The starting design is an 80-residue minibinder that lays one strand alongside a strand of its target, an SGNH hydrolase-type esterase domain-containing protein from Rotaria, and rests its helix against a target helix.

Target sequence: MYDMVLQRTNQDTKLSVMTVIENGYYSPDSNYDQQRQILNEMIRNYAENHHDQNRICLVDLDKNIKYHSIEDVNQRNIIWDDFVHLTADGYDQMAKIIFQEIYKNIN

Starting binder sequence: NKFKKIIVVGLFQFSPKNFIEAFLILDLKKGEFSLNIVEIIPGEPVSEEEIKRALKMIERILKRLEKYLKEEEKKKKKKQ

This is the structural model for those sequences.
Amino acid sequence: MYDMVLQRTNQDTKLSVMTVIENGYYSPDSNYDQQRQILNEMIRNYAENHHDQNRICLVDLDKNIKYHSIEDVNQRNIIWDDFVHLTADGYDQMAKIIFQEIYKNIN
Amino acid sequence: NKFKKIIVVGLFQFSPKNFIEAFLILDLKKGEFSLNIVEIIPGEPVSEEEIKRALKMIERILKRLEKYLKEEEKKKKKKQ
């Protein structure tokens, strides 16, 4: 998909690719989360190794929004509303991360 | 500016096994974000309520992105 977007758009179009965040249903050692981690590494490698790096930026949500490493439930509940949904503050933080990365790369 | 458009491609999980694949499209000339839903990627039965909740979440993200863009454009004007 990513290469098709770049091929079908002009040189004045930039593609931002996002990693997939954790969820509370699946622990880091589960088969599901190991596949998610593999997918995220493929996404990171695509952005880092693409021959036209000026047209691609990485939004690494997975590194910036954590679930399982936040052991304090009160701290976790600032960002996470349940096992898969964020709080309003959590979604605002996600949007801030996305904006910071894309705005940095247009200047 | 070199770029006229930014396309952000994302997978947005809205249940244990269900995702929405969407494009968040920034038009740099207009300073506007738009949303293009590409597909729902089902891993379990999908309810209409879950889809509505997922769309609200994505719309919230879009509105915040537009807010941040307007704030940065304001800062540029004041520094000029």
């Amino acid at each position: 998909m990513y290469d098709m977007v770049l091929q079908r758009t002009n040189q004045d179009t930039k593609l931002s690719v996002m990693t997939v965040i954790e969820n509370g249903y699946y622990s880091p050692d589960s088969n599901y989360d190991q596949q998610r981690q593999i997918l995220n590494e493929m996404i990171r490698n695509y952005a880092e190794n693409h021959h036209d790096q000026n047209r691609i930026c990485l939004v690494d949500l997975d590194k910036n929004i954590k679930y399982h490493s936040i052991e304090d439930v009160n701290q976790r509940n600032i960002i996470w509303d349940d096992f898969v949904h964020l709080t309003a503050d959590g979604y605002d933080q996600m949007a801030k991360i996305i904006f910071q990365e894309i705005y940095k790369n247009i200047n | 500016n070199k770029f006229k458009k930014i396309i952000v491609v994302g997978l947005f999980q809205f249940s244990p096994k269900n995702f929405i694949e969407a494009f968040l499209i920034l038009d740099l000339k207009k300073g506007e974000f738009s949303l293009n839903i590409v597909e729902i990627i089902p891993g379990e039965p999908v309810s209409e309520e879950e889809i509505k909740r997922a769309l609200k979440m994505i719309e919230r993200i879009l509105k915040r992105l537009e807010k941040y863009l307007k704030e940065e454009e304001k800062k540029k004007k004041k520094k000029q």

All structures and binding effects here come from computational prediction, not from experiments.

Binder Lys4, Lys5, Ile7 and Val9 form backbone hydrogen bonds along target Asp12, Lys14 and Ser16. On the binder helix, Ile61, Leu65 and Tyr68 cover a largely hydrophobic surface around target Ala95 and Phe99, while binder arginines pair with target Asp81 and Asp92. Each candidate mutates the incumbent, the best design so far, and is compared with it. Residues belong to the binder unless marked as the target's.

If the incumbent acquires p.Arg64Asn and p.Glu72Met, which way does predicted binding move? Probably nowhere, so the incumbent stays. In the helix, Asn64 replaces a salt bridge to target Asp92 with a hydrogen bond, and Met72 lies against target Phe99 and Tyr103 as glutamate does. Both seem adequate substitutes.

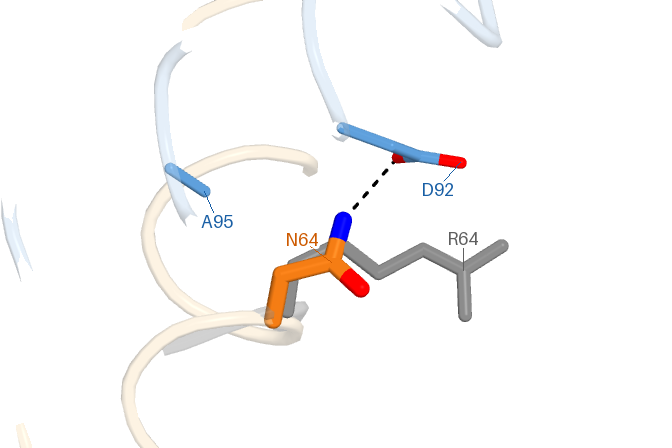
Mutation p.Arg64Asn beside target Asp92 and Ala95, with the old side chain gray, the new one orange and target residues blue. Here and below, any dashes link polar atoms that lie close in one sampled model; the text goes by what most predictions agree on, which may be fewer bonds.

Is binding preserved with p.Arg64Lys and p.Tyr68Asp? Yes, essentially, in the prediction, and neither is adopted. Lys64 touches target Asp92 without a salt bridge, while Asp68 gives up target Ala95 and Lys96 but still meets Phe99. That bridge and the tyrosine ring appear dispensable.

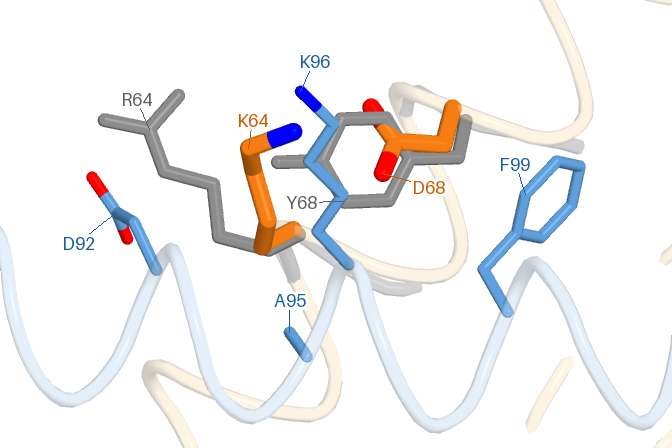
Mutations p.Tyr68Asp and p.Arg64Lys with target Asp92, Ala95, Lys96 and Phe99.

Would the binder bind better or worse after p.Phe12Ser and p.Arg64His? Far worse, by prediction, and the pair is dropped. Originally, strand residue Phe12 touches target Met18 and Arg64 pairs with target Asp92. Losing hydrophobic cover may matter, but the candidate cannot be placed reliably, leaving the cause open.

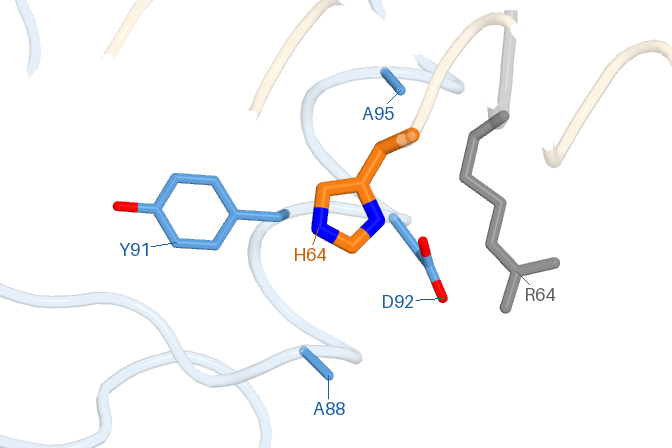
Mutation p.Arg64His near target Tyr91, Asp92 and Ala95.

Would p.Ile6Val with p.Tyr68Asp disrupt binding? No, modelled binding looks undisturbed, and the incumbent remains. The shorter strand residue Val6 keeps target Ile102 and exchanges target Ile106 for Lys14, plausibly remaining hydrophobic enough for the site. Asp68 again reaches only target Phe99.

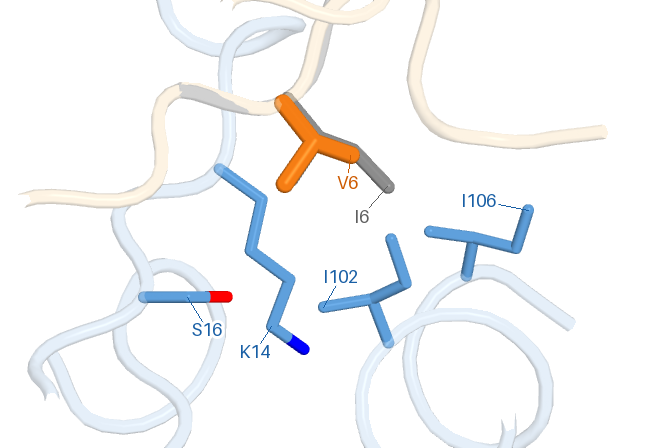
Mutation p.Ile6Val among target Lys14, Ile102 and Ile106.

Suppose the incumbent gains p.Val8Tyr and p.Phe19Asn: where does predicted binding go? Sharply downward, so both are discarded. Val8 normally sits against target Ser16 and Met18, and Phe19, on the second strand, against target Tyr32. No dependable arrangement emerges to show whether the added ring or the removed one is responsible.

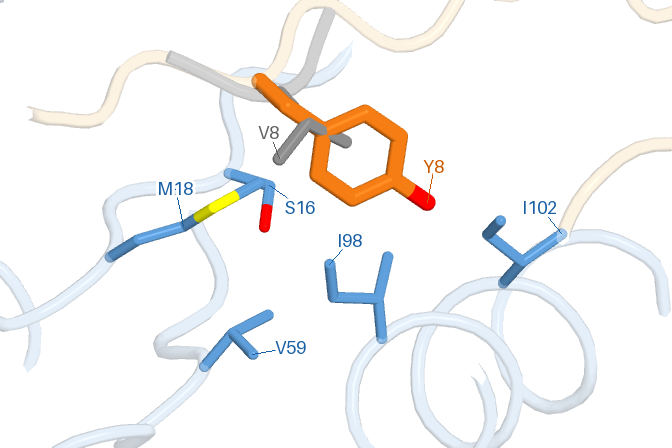
Mutation p.Val8Tyr with target Ser16, Met18 and Ile98.

Does binding survive p.Val9Ala and p.Leu28Phe? Yes, it is computed to be about equal, leaving the incumbent in place. Ala9 retains target Tyr2 and the backbone bond to target Ser16, adding another to target Met18. Loop residue Phe28 inherits the contact with target Ile106. Strand pairing uses backbone atoms, which may explain why alanine suffices.

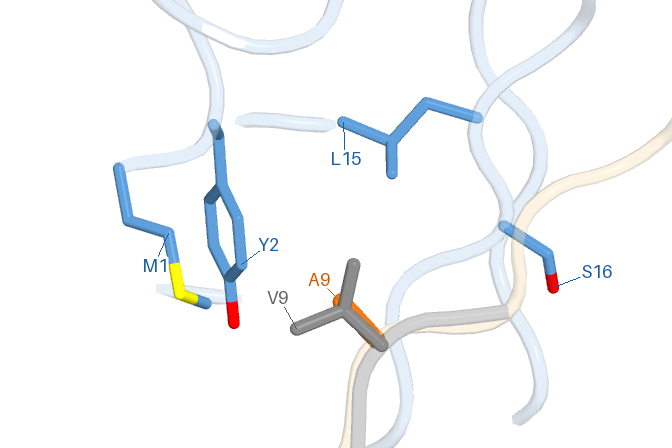
Mutation p.Val9Ala beside target Tyr2, Leu15 and Ser16.

Is binding stronger or weaker after p.Arg60Tyr and p.Tyr68Glu? Neither; it is expected to be similar, and nothing carries forward. Helix residue Tyr60 trades the salt bridge with target Asp92 for a hydrogen bond and leans on target Tyr91 instead of Ala88, perhaps an even exchange. Glu68 retains only target Phe99.

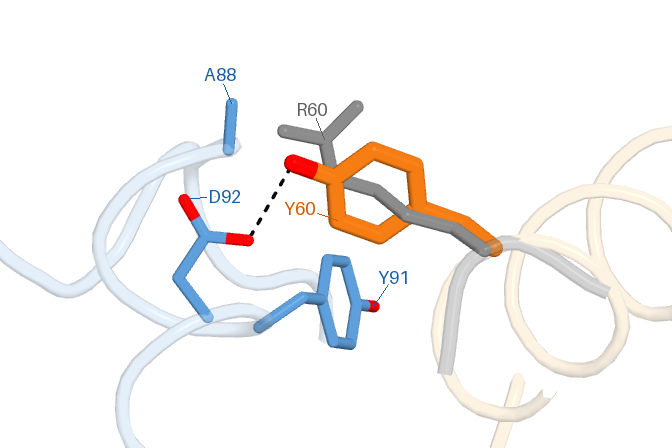
Mutation p.Arg60Tyr near target Ala88, Tyr91 and Asp92.

Would p.Lys4Ile and p.Phe33Leu interfere with binding? Yes, predicted binding weakens, and the incumbent holds. Loop residue Ile4 keeps its backbone bond to target Asp12 but has no charge for the salt bridge. On the third strand, Leu33 loses hold of target Ile102. Either loss could contribute.

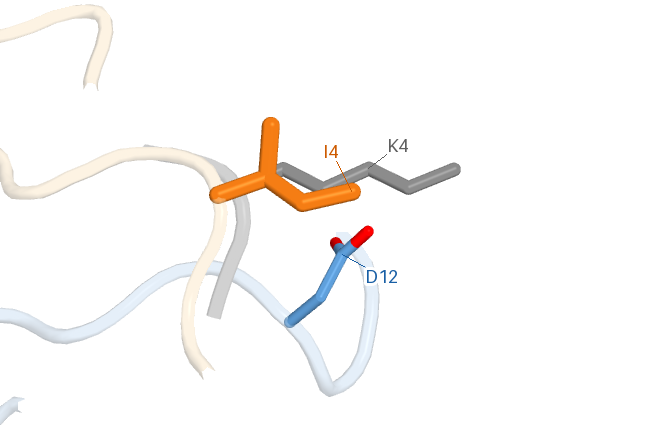
Mutation p.Lys4Ile beside target Asp12.

With p.Ile7Val and p.Leu11Arg, which direction does modelled binding take? It most likely stays flat, so neither is kept. Val7 loses side-chain contact with target Thr13 and Leu15 yet preserves its backbone bonds. Further along the strand, Arg11 meets target Val20 as leucine does, possibly through its hydrocarbon stem.

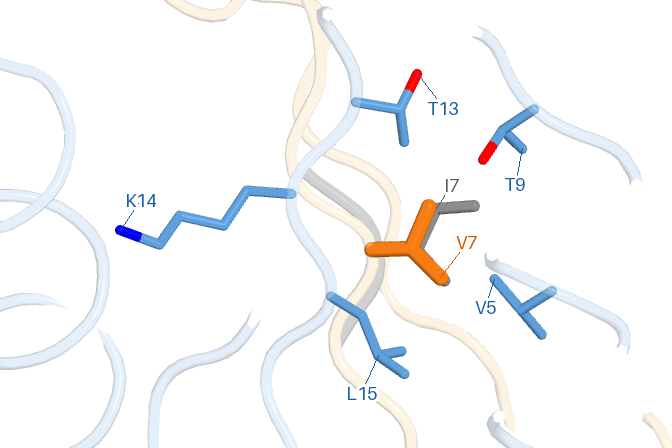
Mutation p.Ile7Val alongside target Thr13, Lys14 and Leu15.

Is binding maintained with p.Val8Gln and p.Ser15Met? No, it is predicted to fall, and both are set aside. Gln8 adds hydrogen bonding to target Ser16 and reaches target Ile98 and Ile102, while loop position 15 still only grazes target Val84. Burying an amide among hydrophobic groups may be costly, but the richer contacts do not themselves explain the decline.

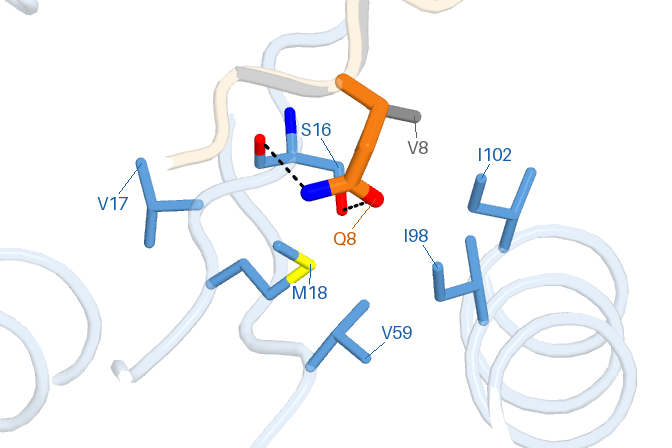
Mutation p.Val8Gln among target Ser16, Met18, Ile98 and Ile102.

Would the binder grip its target more or less tightly after p.Val8Leu and p.Ile61Trp? Much less tightly, the prediction suggests, so the incumbent stands. Ile61 normally nestles against target Tyr91 and Ala95, where tryptophan might force the helices apart. However, Leu8 also adds bulk, and there is no trustworthy complex to inspect.

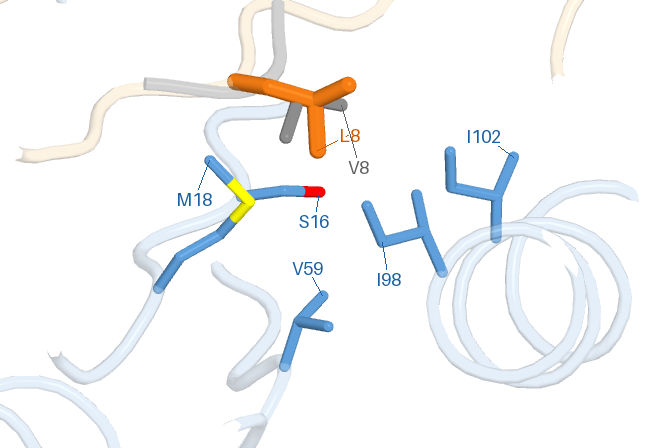
Mutation p.Val8Leu near target Ser16, Met18 and Ile102.

Do p.Lys4Asn and p.Ile61Phe disrupt binding? Yes, computed binding suffers severely, and the candidate is rejected. Its placement is uncertain, but Asn4 removes the charge that pairs with target Asp12. Another steep decline with an aromatic at position 61 suggests limited room beside target Tyr91 and Ala95, though neither case isolates that mutation.

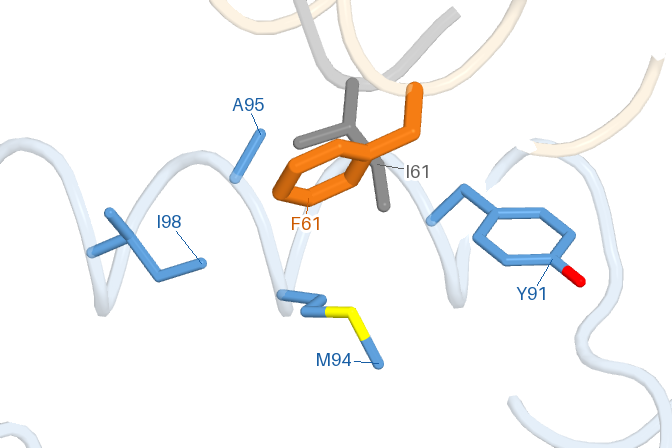
Mutation p.Ile61Phe with target Tyr91, Met94, Ala95 and Ile98.

If the binder takes on p.Ser15Ile and p.Pro16Tyr, how does predicted binding shift? Downward, most likely, and neither is retained. Ile15, like serine, merely brushes target Val84. Tyr16 keeps target Tyr25 and gains a backbone hydrogen bond to target Asn23. These contacts offer no explanation, although losing proline could loosen the loop.

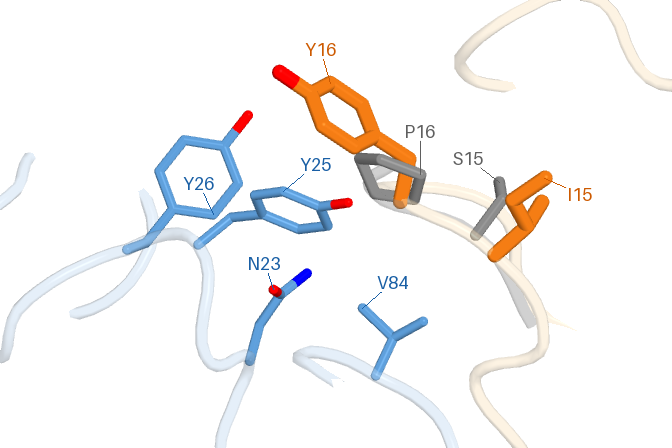
Mutations p.Pro16Tyr and p.Ser15Ile near target Asn23, Tyr25 and Val84.

Is binding preserved in the candidate carrying p.Val8His and p.Leu11Phe? Yes, it is modelled as roughly unchanged, and the incumbent continues. His8 hydrogen-bonds to target Ser16 and extends to target Val59, Ile98 and Ile102, while Phe11 lets go of target Val20. Gains and losses may cancel, and position 8 evidently can accommodate something larger than valine.

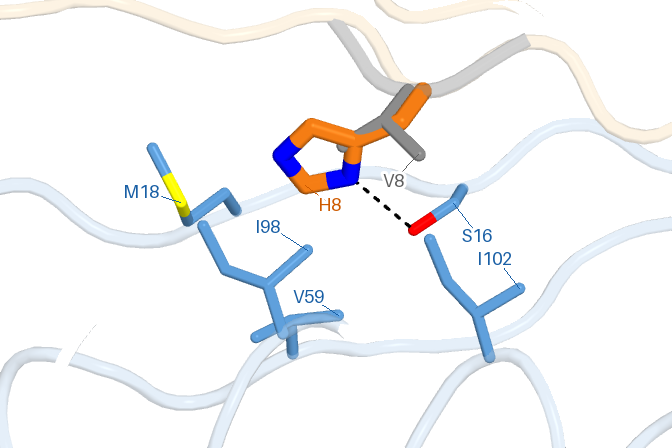
Mutation p.Val8His among target Ser16, Val59, Ile98 and Ile102.

Would the binder hold better or worse after p.Val9Lys and p.Pro16Lys? Better, by prediction, and this candidate becomes the incumbent. Lys9 keeps valine's contacts, adding target Met1 and a backbone bond to target Met18. Lys16 spans target Tyr26 as well as Tyr25. Long lysine stems can lie along aromatic rings, which may help, though the credit cannot be divided.

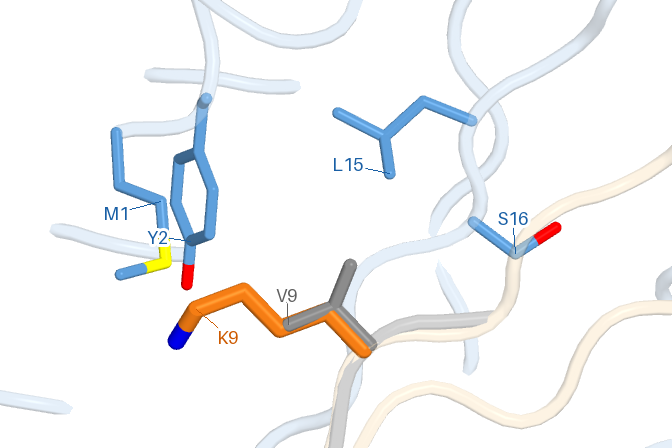
Mutation p.Val9Lys beside target Met1, Tyr2 and Ser16.

Would p.Gln13Pro and p.Leu69Thr upset binding? No, predicted binding looks steady, and the incumbent is unchanged. Strand residue Pro13 cannot supply glutamine's hydrogen bond to target Asn23, but settles against target Val20, Ile21 and Asn23. Helix residue Thr69 largely withdraws from target Phe99. A new backbone bond from Ser15 to target Asn23 may compensate.

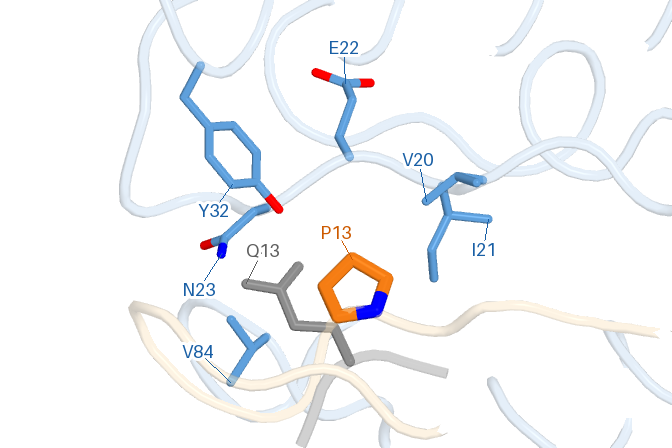
Mutation p.Gln13Pro near target Val20, Ile21 and Asn23.

Should the incumbent acquire p.Leu24Phe and p.Tyr68Asp, which way would computed binding move? Upward, most likely, and both carry forward. Position 24, on the second strand, has no lasting target contact before or after. Asp68 keeps target Phe99 but releases target Asp92, Ala95 and Lys96. Elsewhere, Phe12 gains target Met94 and Phe33 gains target Phe99. Since earlier Asp68 candidates come out level, Phe24 may act indirectly within the binder, although the background also differs.

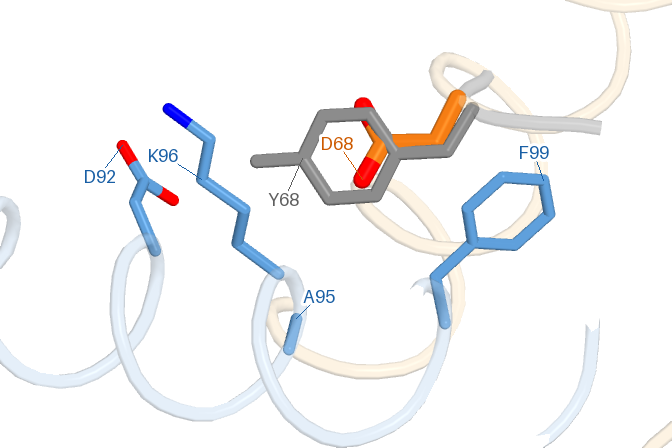
Mutation p.Tyr68Asp with target Asp92, Ala95, Lys96 and Phe99.

Is binding retained with p.Asn1Ser and p.Val8Ala? Retained and improved, in the prediction, making this the new incumbent. Terminal position 1 holds no steady contact either way. Ala8 only skims target Ser16, Met18 and Ile102, which valine presses against, and Lys9 regains a backbone bond to target Met18 that the previous incumbent lacks. The smaller side chain may let the strands draw closer.

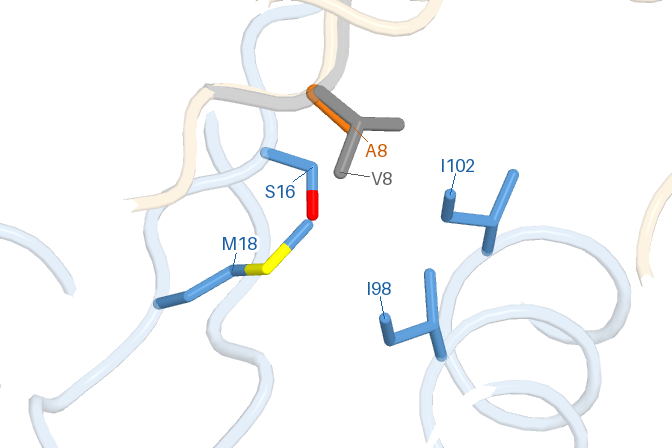
Mutation p.Val8Ala near target Ser16, Met18 and Ile102.

Does the binder bind better or worse with p.Phe33Leu and p.Glu73Tyr? Worse, as modelled, so neither is adopted. Leu33 loses the aromatic contact with target Phe99, and helix residue Tyr73 lacks glutamate's faint touch on target Tyr103. The Arg64 salt bridge to target Asp92 also disappears. Both Leu33 candidates decline, which suggests, without proving, that the ring matters.

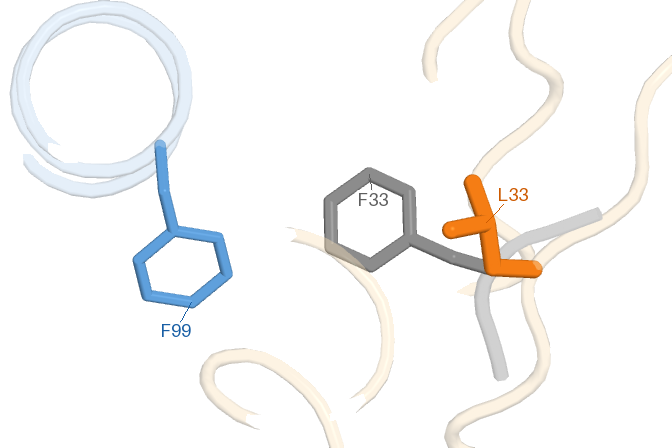
Mutation p.Phe33Leu beside target Phe99.

The best design overall carries p.Asn1Ser, p.Val8Ala, p.Val9Lys, p.Pro16Lys, p.Leu24Phe and p.Tyr68Asp. It is predicted to bind far better than the starting design, with a confidently modelled interface.

Final binder sequence: SKFKKIIAKGLFQFSKKNFIEAFFILDLKKGEFSLNIVEIIPGEPVSEEEIKRALKMIERILKRLEKDLKEEEKKKKKKQ

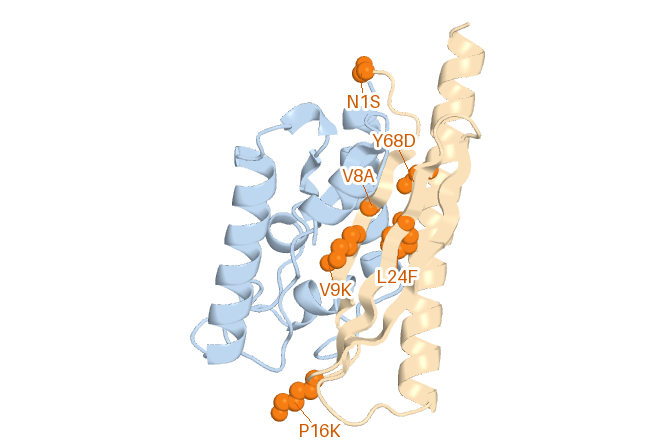
The final complex, with the target pale blue, the binder pale orange and side chains that differ from the start as orange spheres.

For this target, the predictions favor a binder whose positions 4, 5, 7 and 9 pair through the backbone with the target stretch from Asp12 to Met18. The preferred combination has a positive Lys4 at target Asp12, a hydrophobic position 6 at target Ile102, a small Ala8, and long lysines at 9 and 16 against target Tyr2, Tyr25 and Tyr26. It includes phenylalanines at 12 and 33, facing target Met94 and Phe99, and at 24, off the interface. Along the helix, aliphatic Ile61 and Leu65 cover the patch around target Ala95, while Arg53, Arg60 and Arg64 meet target aspartates. Positions 60 and 64 tolerate some other polar side chains, and 68 needs no ring.

Because mutations come in pairs, the cautions are inferences. The predictions argue against aromatic bulk at 61, leucine at 33, losing the charge at 4, larger hydrophobic residues at 15, and small polar replacements for Phe12 or Phe19. At position 8, tyrosine, leucine and glutamine all appear in candidates predicted to bind more weakly, histidine is tolerated, and alanine is the best-supported choice.